Student: The target is a bacterial ferrous iron transporter FeoA-like domain-containing protein.

Target sequence: MALVEVNKGIKVVLNNIAYGASLKRKLQDMGLTPGVEFTVISKTSHGPLIIELRGARVALGRGIAEKIDVSIA

Starting binder: SEEEEDEEEERRFLRLAEEAAREAGLSPEKVRRYFEEMVEDGKGKLILILFVSPEYAAKNGKPRVEVIDENGNELNLAQ

Backbone model:
């Protein structure tokens, strides 16, 4: 399912990042690799999704979250 | 309410990101502007990363903030 569809407080597992190599590499360098678990910690009606991944907190624009494929953990 | 809790977490994230920028000699105002643009039409394709891990802090001594676009380009946060 697309990450943008995931509600606050849900833990997910990353399947794929449907972006080009440059963005994918940046995200993978911070730990967003296939199989990683992370949690959506905030999702306002109009704001970015905020996730917590190990040592980073990331605000993802909804357009970015649309092309990140996850499974519920 | 859940919306109020999410709004509080969103503000907390933004405050921490602004402080990270300030400590790095970067522009807290640009961080806030990019964050607000994530809500606006056509700007939902930004990522703001706040590095606060103990591992990162032990190696670098302070948190770091980056803003990147959908193509992997780092956006300018210099004052």
């Amino acid at each position: 399912m697309a990450l943008v569809e995931v509600n606050k407080g849900i833990k997910v597992v990353l399947n794929n990042i449907a972006y080009g190599a440059s963005l994918k590499r940046k995200l993978q360098d911070m730990g967003l690799t296939p199989g990683v678990e992370f949690t959506v910690i905030s999702k306002t009606s109009h704001g970015p999704l905020i996730i917590e991944l190990r040592g980073a907190r990331v605000a993802l624009g909804r357009g970015i979250a649309e092309k990140i494929d996850v499974s519920i953990a | 309410s859940e919306e109020e809790e999410d709004e509080e977490e969103e503000r907390r994230f933004l405050r921490l990101a602004e402080e990270a920028a300030r400590e790095a000699g970067l522009s807290p105002e640009k961080v806030r502007r990019y964050f607000e643009e994530m809500v606006e039409d056509g700007k939902g394709k930004l990522i703001l990363i706040l590095f606060v891990s103990p591992e990162y802090a032990a190696k670098n001594g302070k948190p770091r903030v980056e803003v990147i676009d959908e193509n992997g380009n780092e956006l300018n946060l210099a004052q």

Tutor: Every structure and every effect on binding here comes from a computer model's assessment of the interface, not from measurement.

Student: The first step changes the binder with E3T and E10T. What happens?

Tutor: Predicted affinity holds level, so the starting design remains the running best. Binder position 3 loses its hydrogen bonds to target Ser45. Thr10 stays against target Ile50 and hydrogen-bonds to Ser42 instead of Thr44, suggesting that these polar links are flexible.

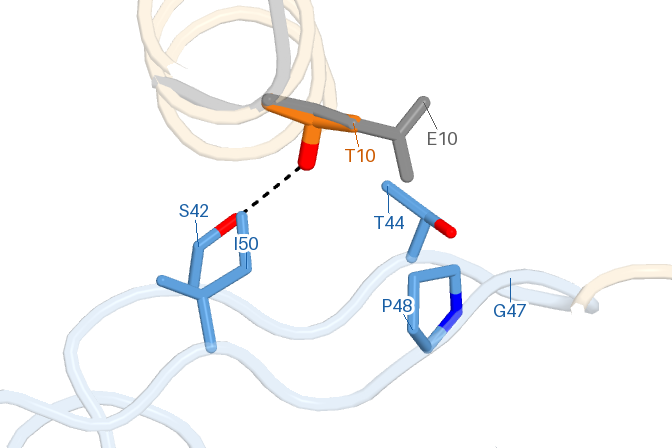
E10T, with the old side chain in gray, the new in orange, and target residues including Ser42, Thr44 and Ile50 in blue. Only one of the repeated predictions is pictured each time, with dashes for its possible hydrogen bonds; some don't hold up in repeat predictions, and the text doesn't count them.

Student: What about E9V with F51N?

Tutor: Computed binding goes up, and both changes carry forward. Val9 keeps the first helix against target Ile41 and Ser42, though the salt bridge to Arg57 is gone. Asn51 only grazes the target, as Phe51 did, while binder Val52 now meets target Arg57. Valine may suit the nonpolar Ile41, but neither change can be credited alone.

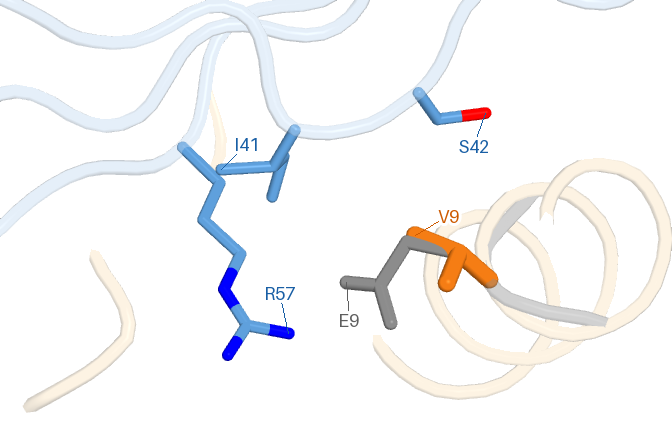
E9V beside target Ile41, Ser42 and Arg57.

Student: How do F13N and K45H fare?

Tutor: Predicted affinity falls, and the pair is dropped. The binder's Phe13 ring covers target Ile50, Arg57, Val58 and Ala59, whereas Asn13 offers just a hydrogen bond to Arg57. His45 touches target Gly63 as the lysine did, so lost nonpolar contact at position 13 is the likelier cause.

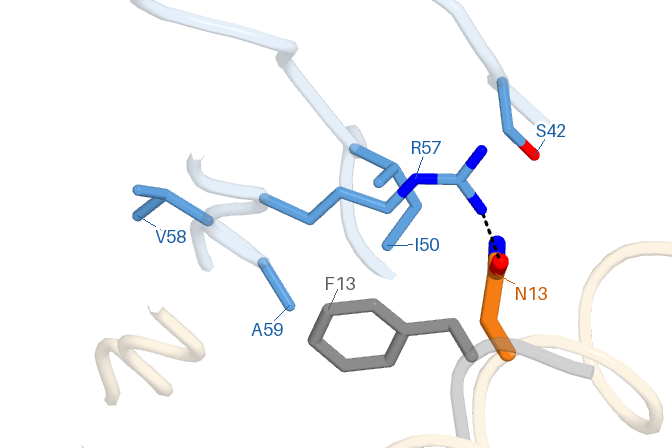
F13N with target Ile50, Arg57, Val58 and Ala59.

Student: And L48E, in the binder's first strand?

Tutor: Computed binding goes down, so Leu48 stays. Glu48 reaches target Met30 and Val58, but its backbone hydrogen bond to Ala59 disappears. The preceding binder loop also shifts, with Lys45 replacing Leu46 as the partner of target Gly61. A charged side chain here seems to disturb the pairing of the two backbones.

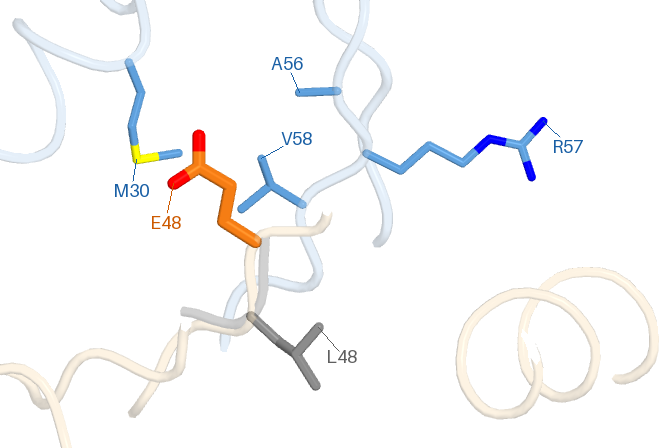
L48E, with the old binder laid onto the new pose, near target Met30 and Val58.

Student: What do F13Y and F35W do?

Tutor: They leave predicted affinity about where it was, and neither is kept. Tyr13 adds hydrogen bonds to the backbone of target Arg57 and Ala59 but gives up Val58. Trp35 rests on target Pro48 just as phenylalanine did. Both sites appear to accept another aromatic ring.

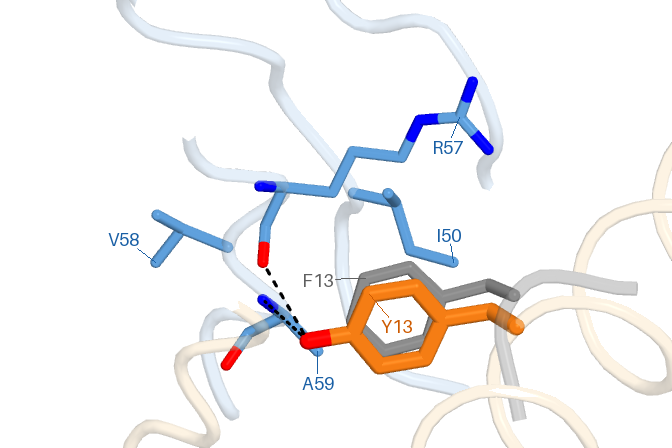
F13Y among target Ile50, Arg57, Val58 and Ala59.

Student: Suppose the strand takes I49Y and L50Y.

Tutor: Computed binding hardly moves, and the running best stands. Tyr49 lies against target Met30 and Val58, like the isoleucine. Tyr50 keeps the backbone hydrogen bond to target Arg57 and also leans on that residue. The larger side chains seem to fit without adding much.

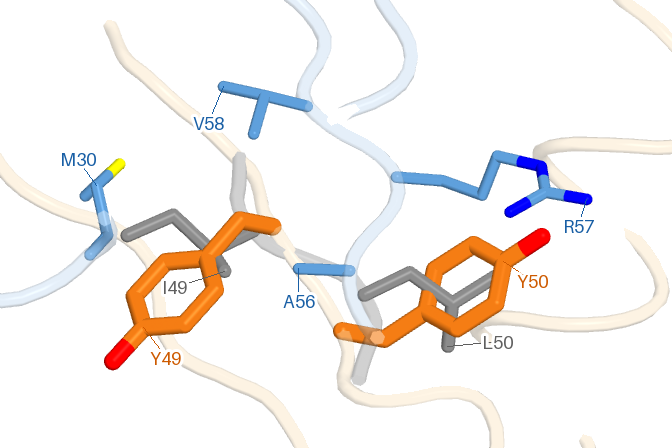
I49Y and L50Y opposite target Met30, Arg57 and Val58.

Student: How does I47F turn out?

Tutor: Predicted affinity falls, so it is discarded. Binder Ile47 sits among target Leu23, Leu27, Leu60 and Ile64. Phe47 loses Ile64, and farther along, binder Val52 loses its backbone hydrogen bond to target Gly55. The rigid ring may be too bulky for this hydrophobic patch, displacing the strand.

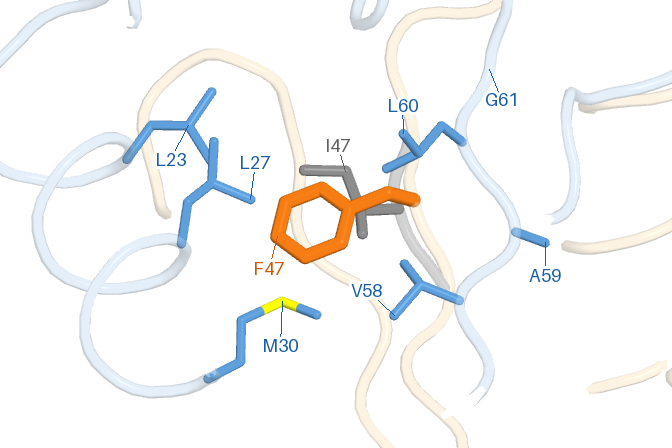
I47F with target Leu23, Leu27, Met30 and Leu60.

Student: What comes of E74P?

Tutor: There is no real change in computed binding, and Glu74 remains. Proline removes this binder loop's salt bridge to target Lys26, which suggests the charge pair contributes little.

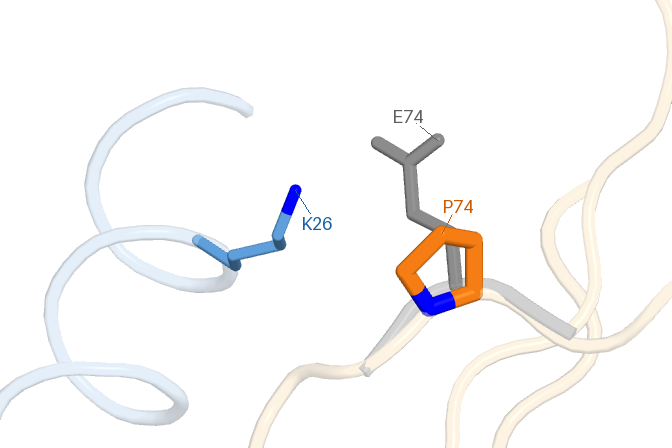
E74P near target Lys26.

Student: And the step that makes G44S?

Tutor: Predicted affinity rises, and Ser44 joins the running best. In the loop before the binder's first strand, Gly44 made a backbone hydrogen bond with target Gly63. Ser44 bonds to the backbone of Arg62 as well, and binder Lys45 gains contact with target Ile64. Serine is less flexible than glycine and may steady the loop.

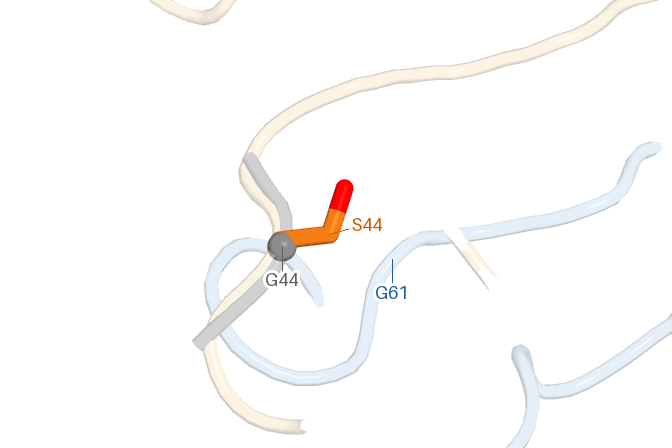
G44S next to target Gly61.

Student: What follows from E3Y with G72E?

Tutor: Computed binding goes down, and both are set aside. Tyr3 loses the contacts with target Thr44 and Ser45. Where binder Gly72 only skimmed the surface, Glu72 presses against target Ser22 and Leu23, and binder Asn71 loses its hydrogen bond to Ser22. Since position 3 gave up its contacts harmlessly in the first step, crowding at 72 is the more plausible explanation.

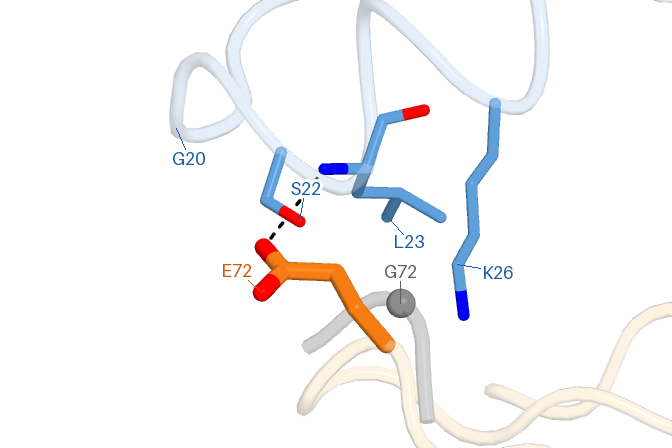
G72E beside target Ser22, Leu23 and Lys26.

Student: How about E2R and V52L?

Tutor: Predicted affinity is essentially unchanged, so neither is adopted. Arg2 finds no lasting partner. Leu52 retains the backbone hydrogen bond to target Gly55 and spreads over Gly55, Ala56 and Arg57, with no evident benefit from the wider contact.

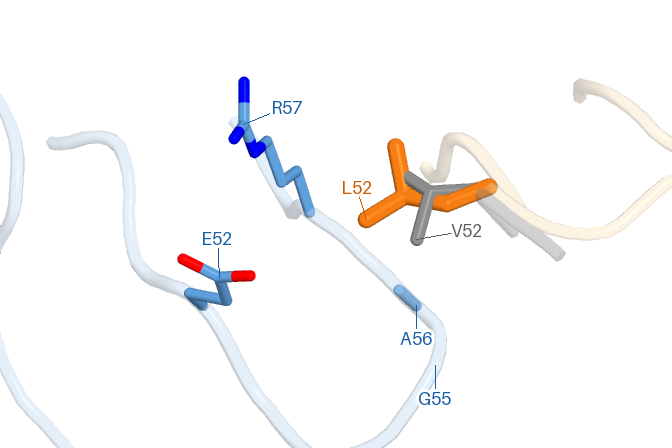
V52L with target Gly55, Ala56 and Arg57.

Student: What is the result of S44L with K62S?

Tutor: Predicted affinity falls, and the running best is retained. Leu44 loses the backbone hydrogen bonds to target Arg62 and Gly63, although binder Gly42 picks up Arg62. Binder Lys62 had only brushed target Asp29. A large side chain at 44 probably reshapes the loop, though this step does not separate the changes.

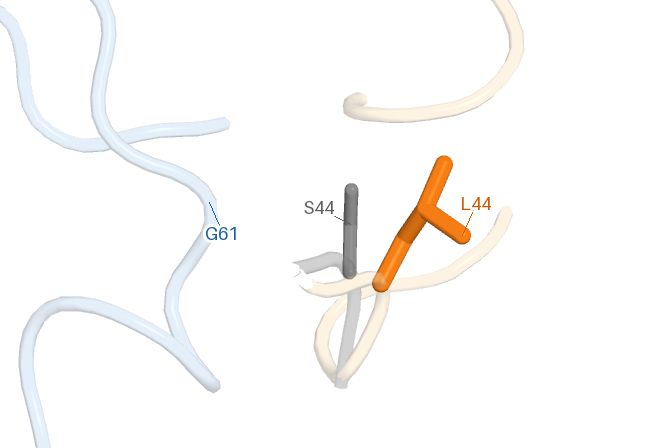
S44L near target Gly61.

Student: And E3L together with L46F?

Tutor: Computed binding goes down here, so neither carries forward. Leu3 lets go of target Thr44 and Ser45. Phe46 keeps its backbone bond to target Gly61, but binder Ser44 loses its bond to Arg62, and binder Met38 and Lys45 part from target Leu60 and Ile64, respectively. The ring may unsettle the loop, but it is not tested alone.

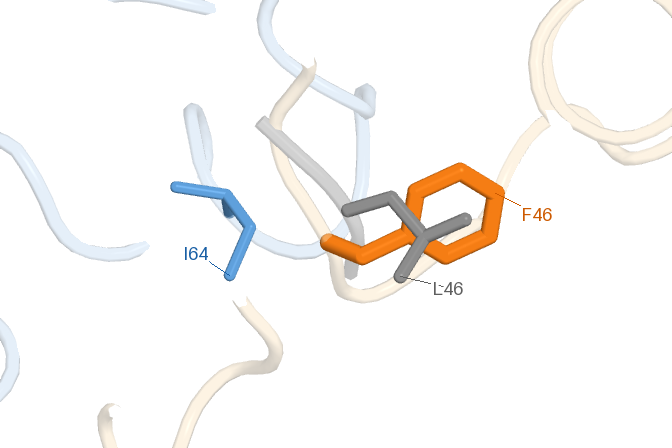
L46F beside target Ile64.

Student: Does E40R make a difference?

Tutor: Predicted affinity stays much the same, and Glu40 is kept. Neither side chain at this spot in the binder's second helix makes stable contact with the target, which may be why reversing the charge matters so little.

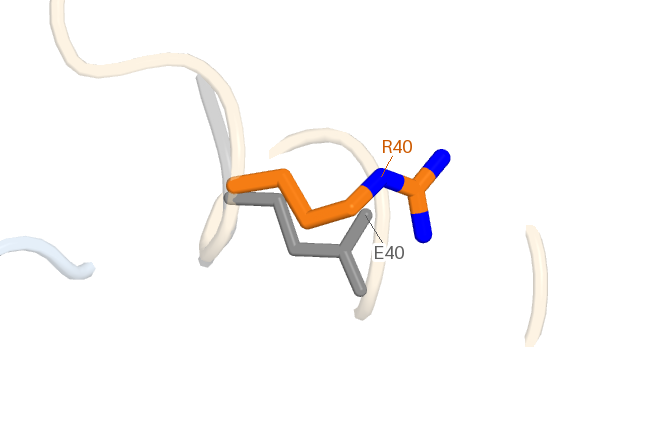
E40R, with no target residue close enough to be drawn.

Student: What happens with I47V?

Tutor: Computed binding holds steady, leaving the running best as it is. Val47 still touches target Leu60 and Ile64 but no longer reaches Leu23 or Leu27. The patch apparently tolerates a smaller branched residue better than a phenylalanine.

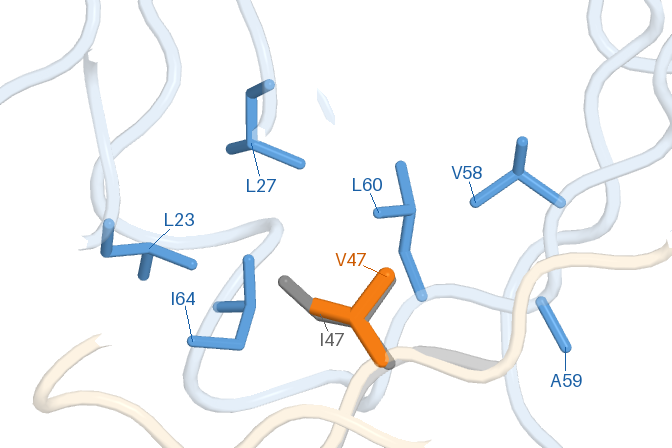
I47V among target Leu23, Leu27, Leu60 and Ile64.

Student: And E3R by itself?

Tutor: It has little effect on predicted affinity and is not kept. Arg3 loses the contacts with target Thr44 and Ser45. That supports the inference that they are dispensable, and that the accompanying changes drove the falls seen with E3Y and E3L.

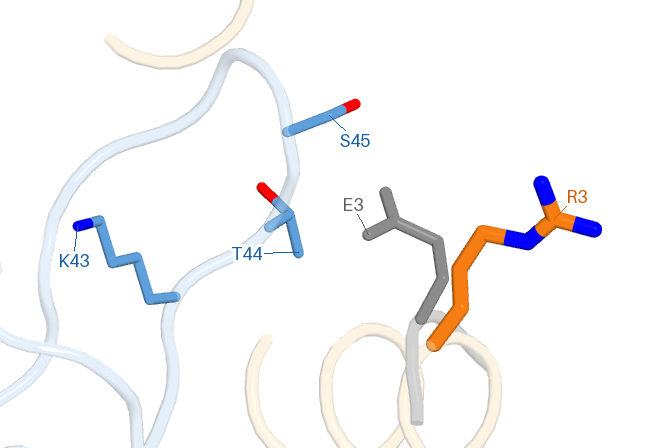
E3R near target Lys43, Thr44 and Ser45.

Student: How does N71D compare?

Tutor: Computed binding is about equal, so Asn71 stays. Asp71 loses the hydrogen bond from the binder's backbone to target Ser22 and makes only glancing contact there. Losing that bond alone seems to cost little.

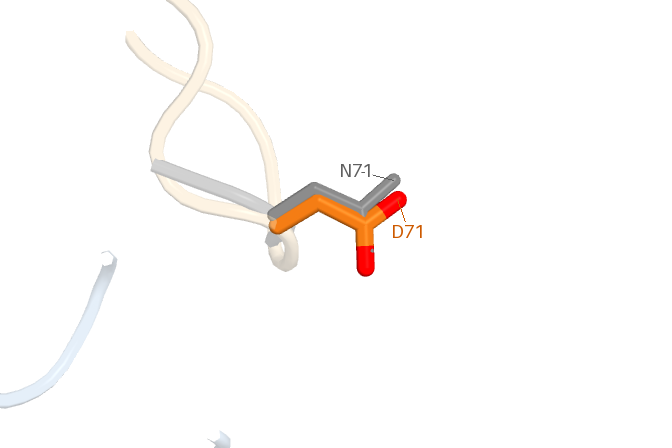
N71D, with no target residue near enough to be shown.

Student: What about I47V combined with A57V?

Tutor: Predicted affinity rises, and both enter the running best. Val47 again touches target Leu60 and Ile64, and binder Asn51 gains contact with target Ala56. Because I47V alone was neutral, A57V seems to matter, by itself or in combination. Yet position 57, in the binder's third helix, has no persistent target contact before or after, so the contacts do not readily explain the gain.

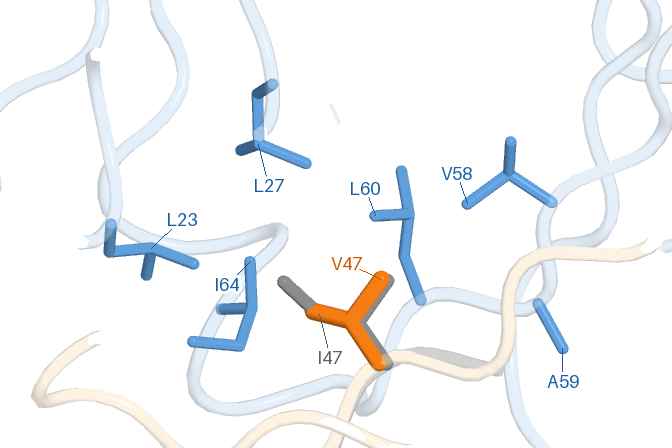
I47V with target Leu23, Leu27, Leu60 and Ile64.

Student: What does G72L do?

Tutor: Computed binding goes down sharply, and Gly72 is retained. Leu72 pushes against target Ser22, Leu23 and Lys26, while binder Arg64 ends up near the similarly charged Lys26. The binder's first helix also loses some contact with target Ile41, Ser42 and Val58. As with glutamate, a side chain here may wedge the binder out of position.

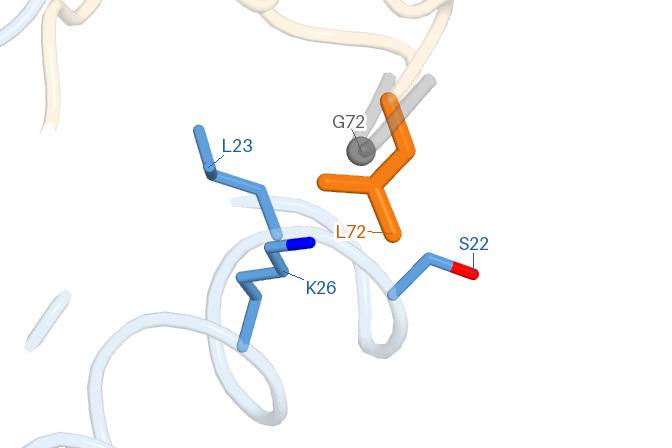
G72L beside target Ser22, Leu23 and Lys26.

Student: Which design is best overall?

Tutor: The one carrying E9V, G44S, I47V, F51N and A57V. Its predicted affinity is far above the starting design's, and its interface is modelled with confidence.

Final binder: SEEEEDEEVERRFLRLAEEAAREAGLSPEKVRRYFEEMVEDGKSKLVLILNVSPEYVAKNGKPRVEVIDENGNELNLAQ

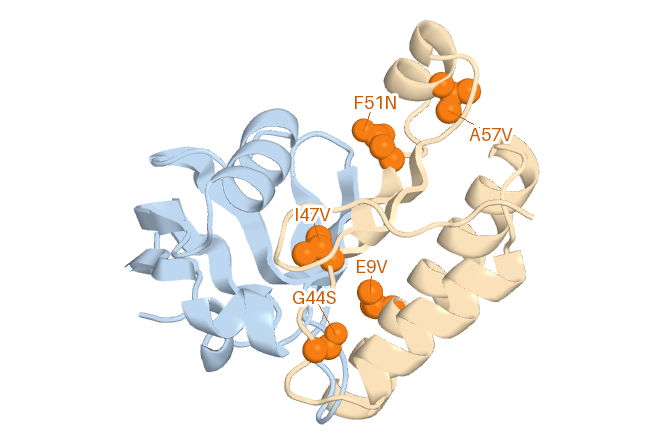
The whole final complex, with the target in pale blue, the binder in pale orange and side chains that differ from the start as orange spheres.

Student: So what does this target want from a binder?

Tutor: The predictions favor a loop and strand that pair backbone to backbone with the target: binder Ser44 with Arg62 and Gly63, Leu46 with Gly61, Leu48 with Ala59, and Leu50 with Arg57. Around that pairing, they favor an aromatic ring at binder position 13 over target Ile50, and valine or isoleucine at 47 against target Leu60 and Ile64. The best design also keeps nonpolar residues at 35 and 38 on target Pro48, and at 49 on target Met30. Binder Val9 and Asn51 are supported only as a pair, and Val57 only alongside Val47.

The polar contacts of binder positions 3, 71 and 74 look optional. The predictions favor keeping glycine at 72 and avoiding phenylalanine at 47 and glutamate at 48. Less certainly, since these came with other changes, they also argue against asparagine at 13, leucine at 44 and phenylalanine at 46.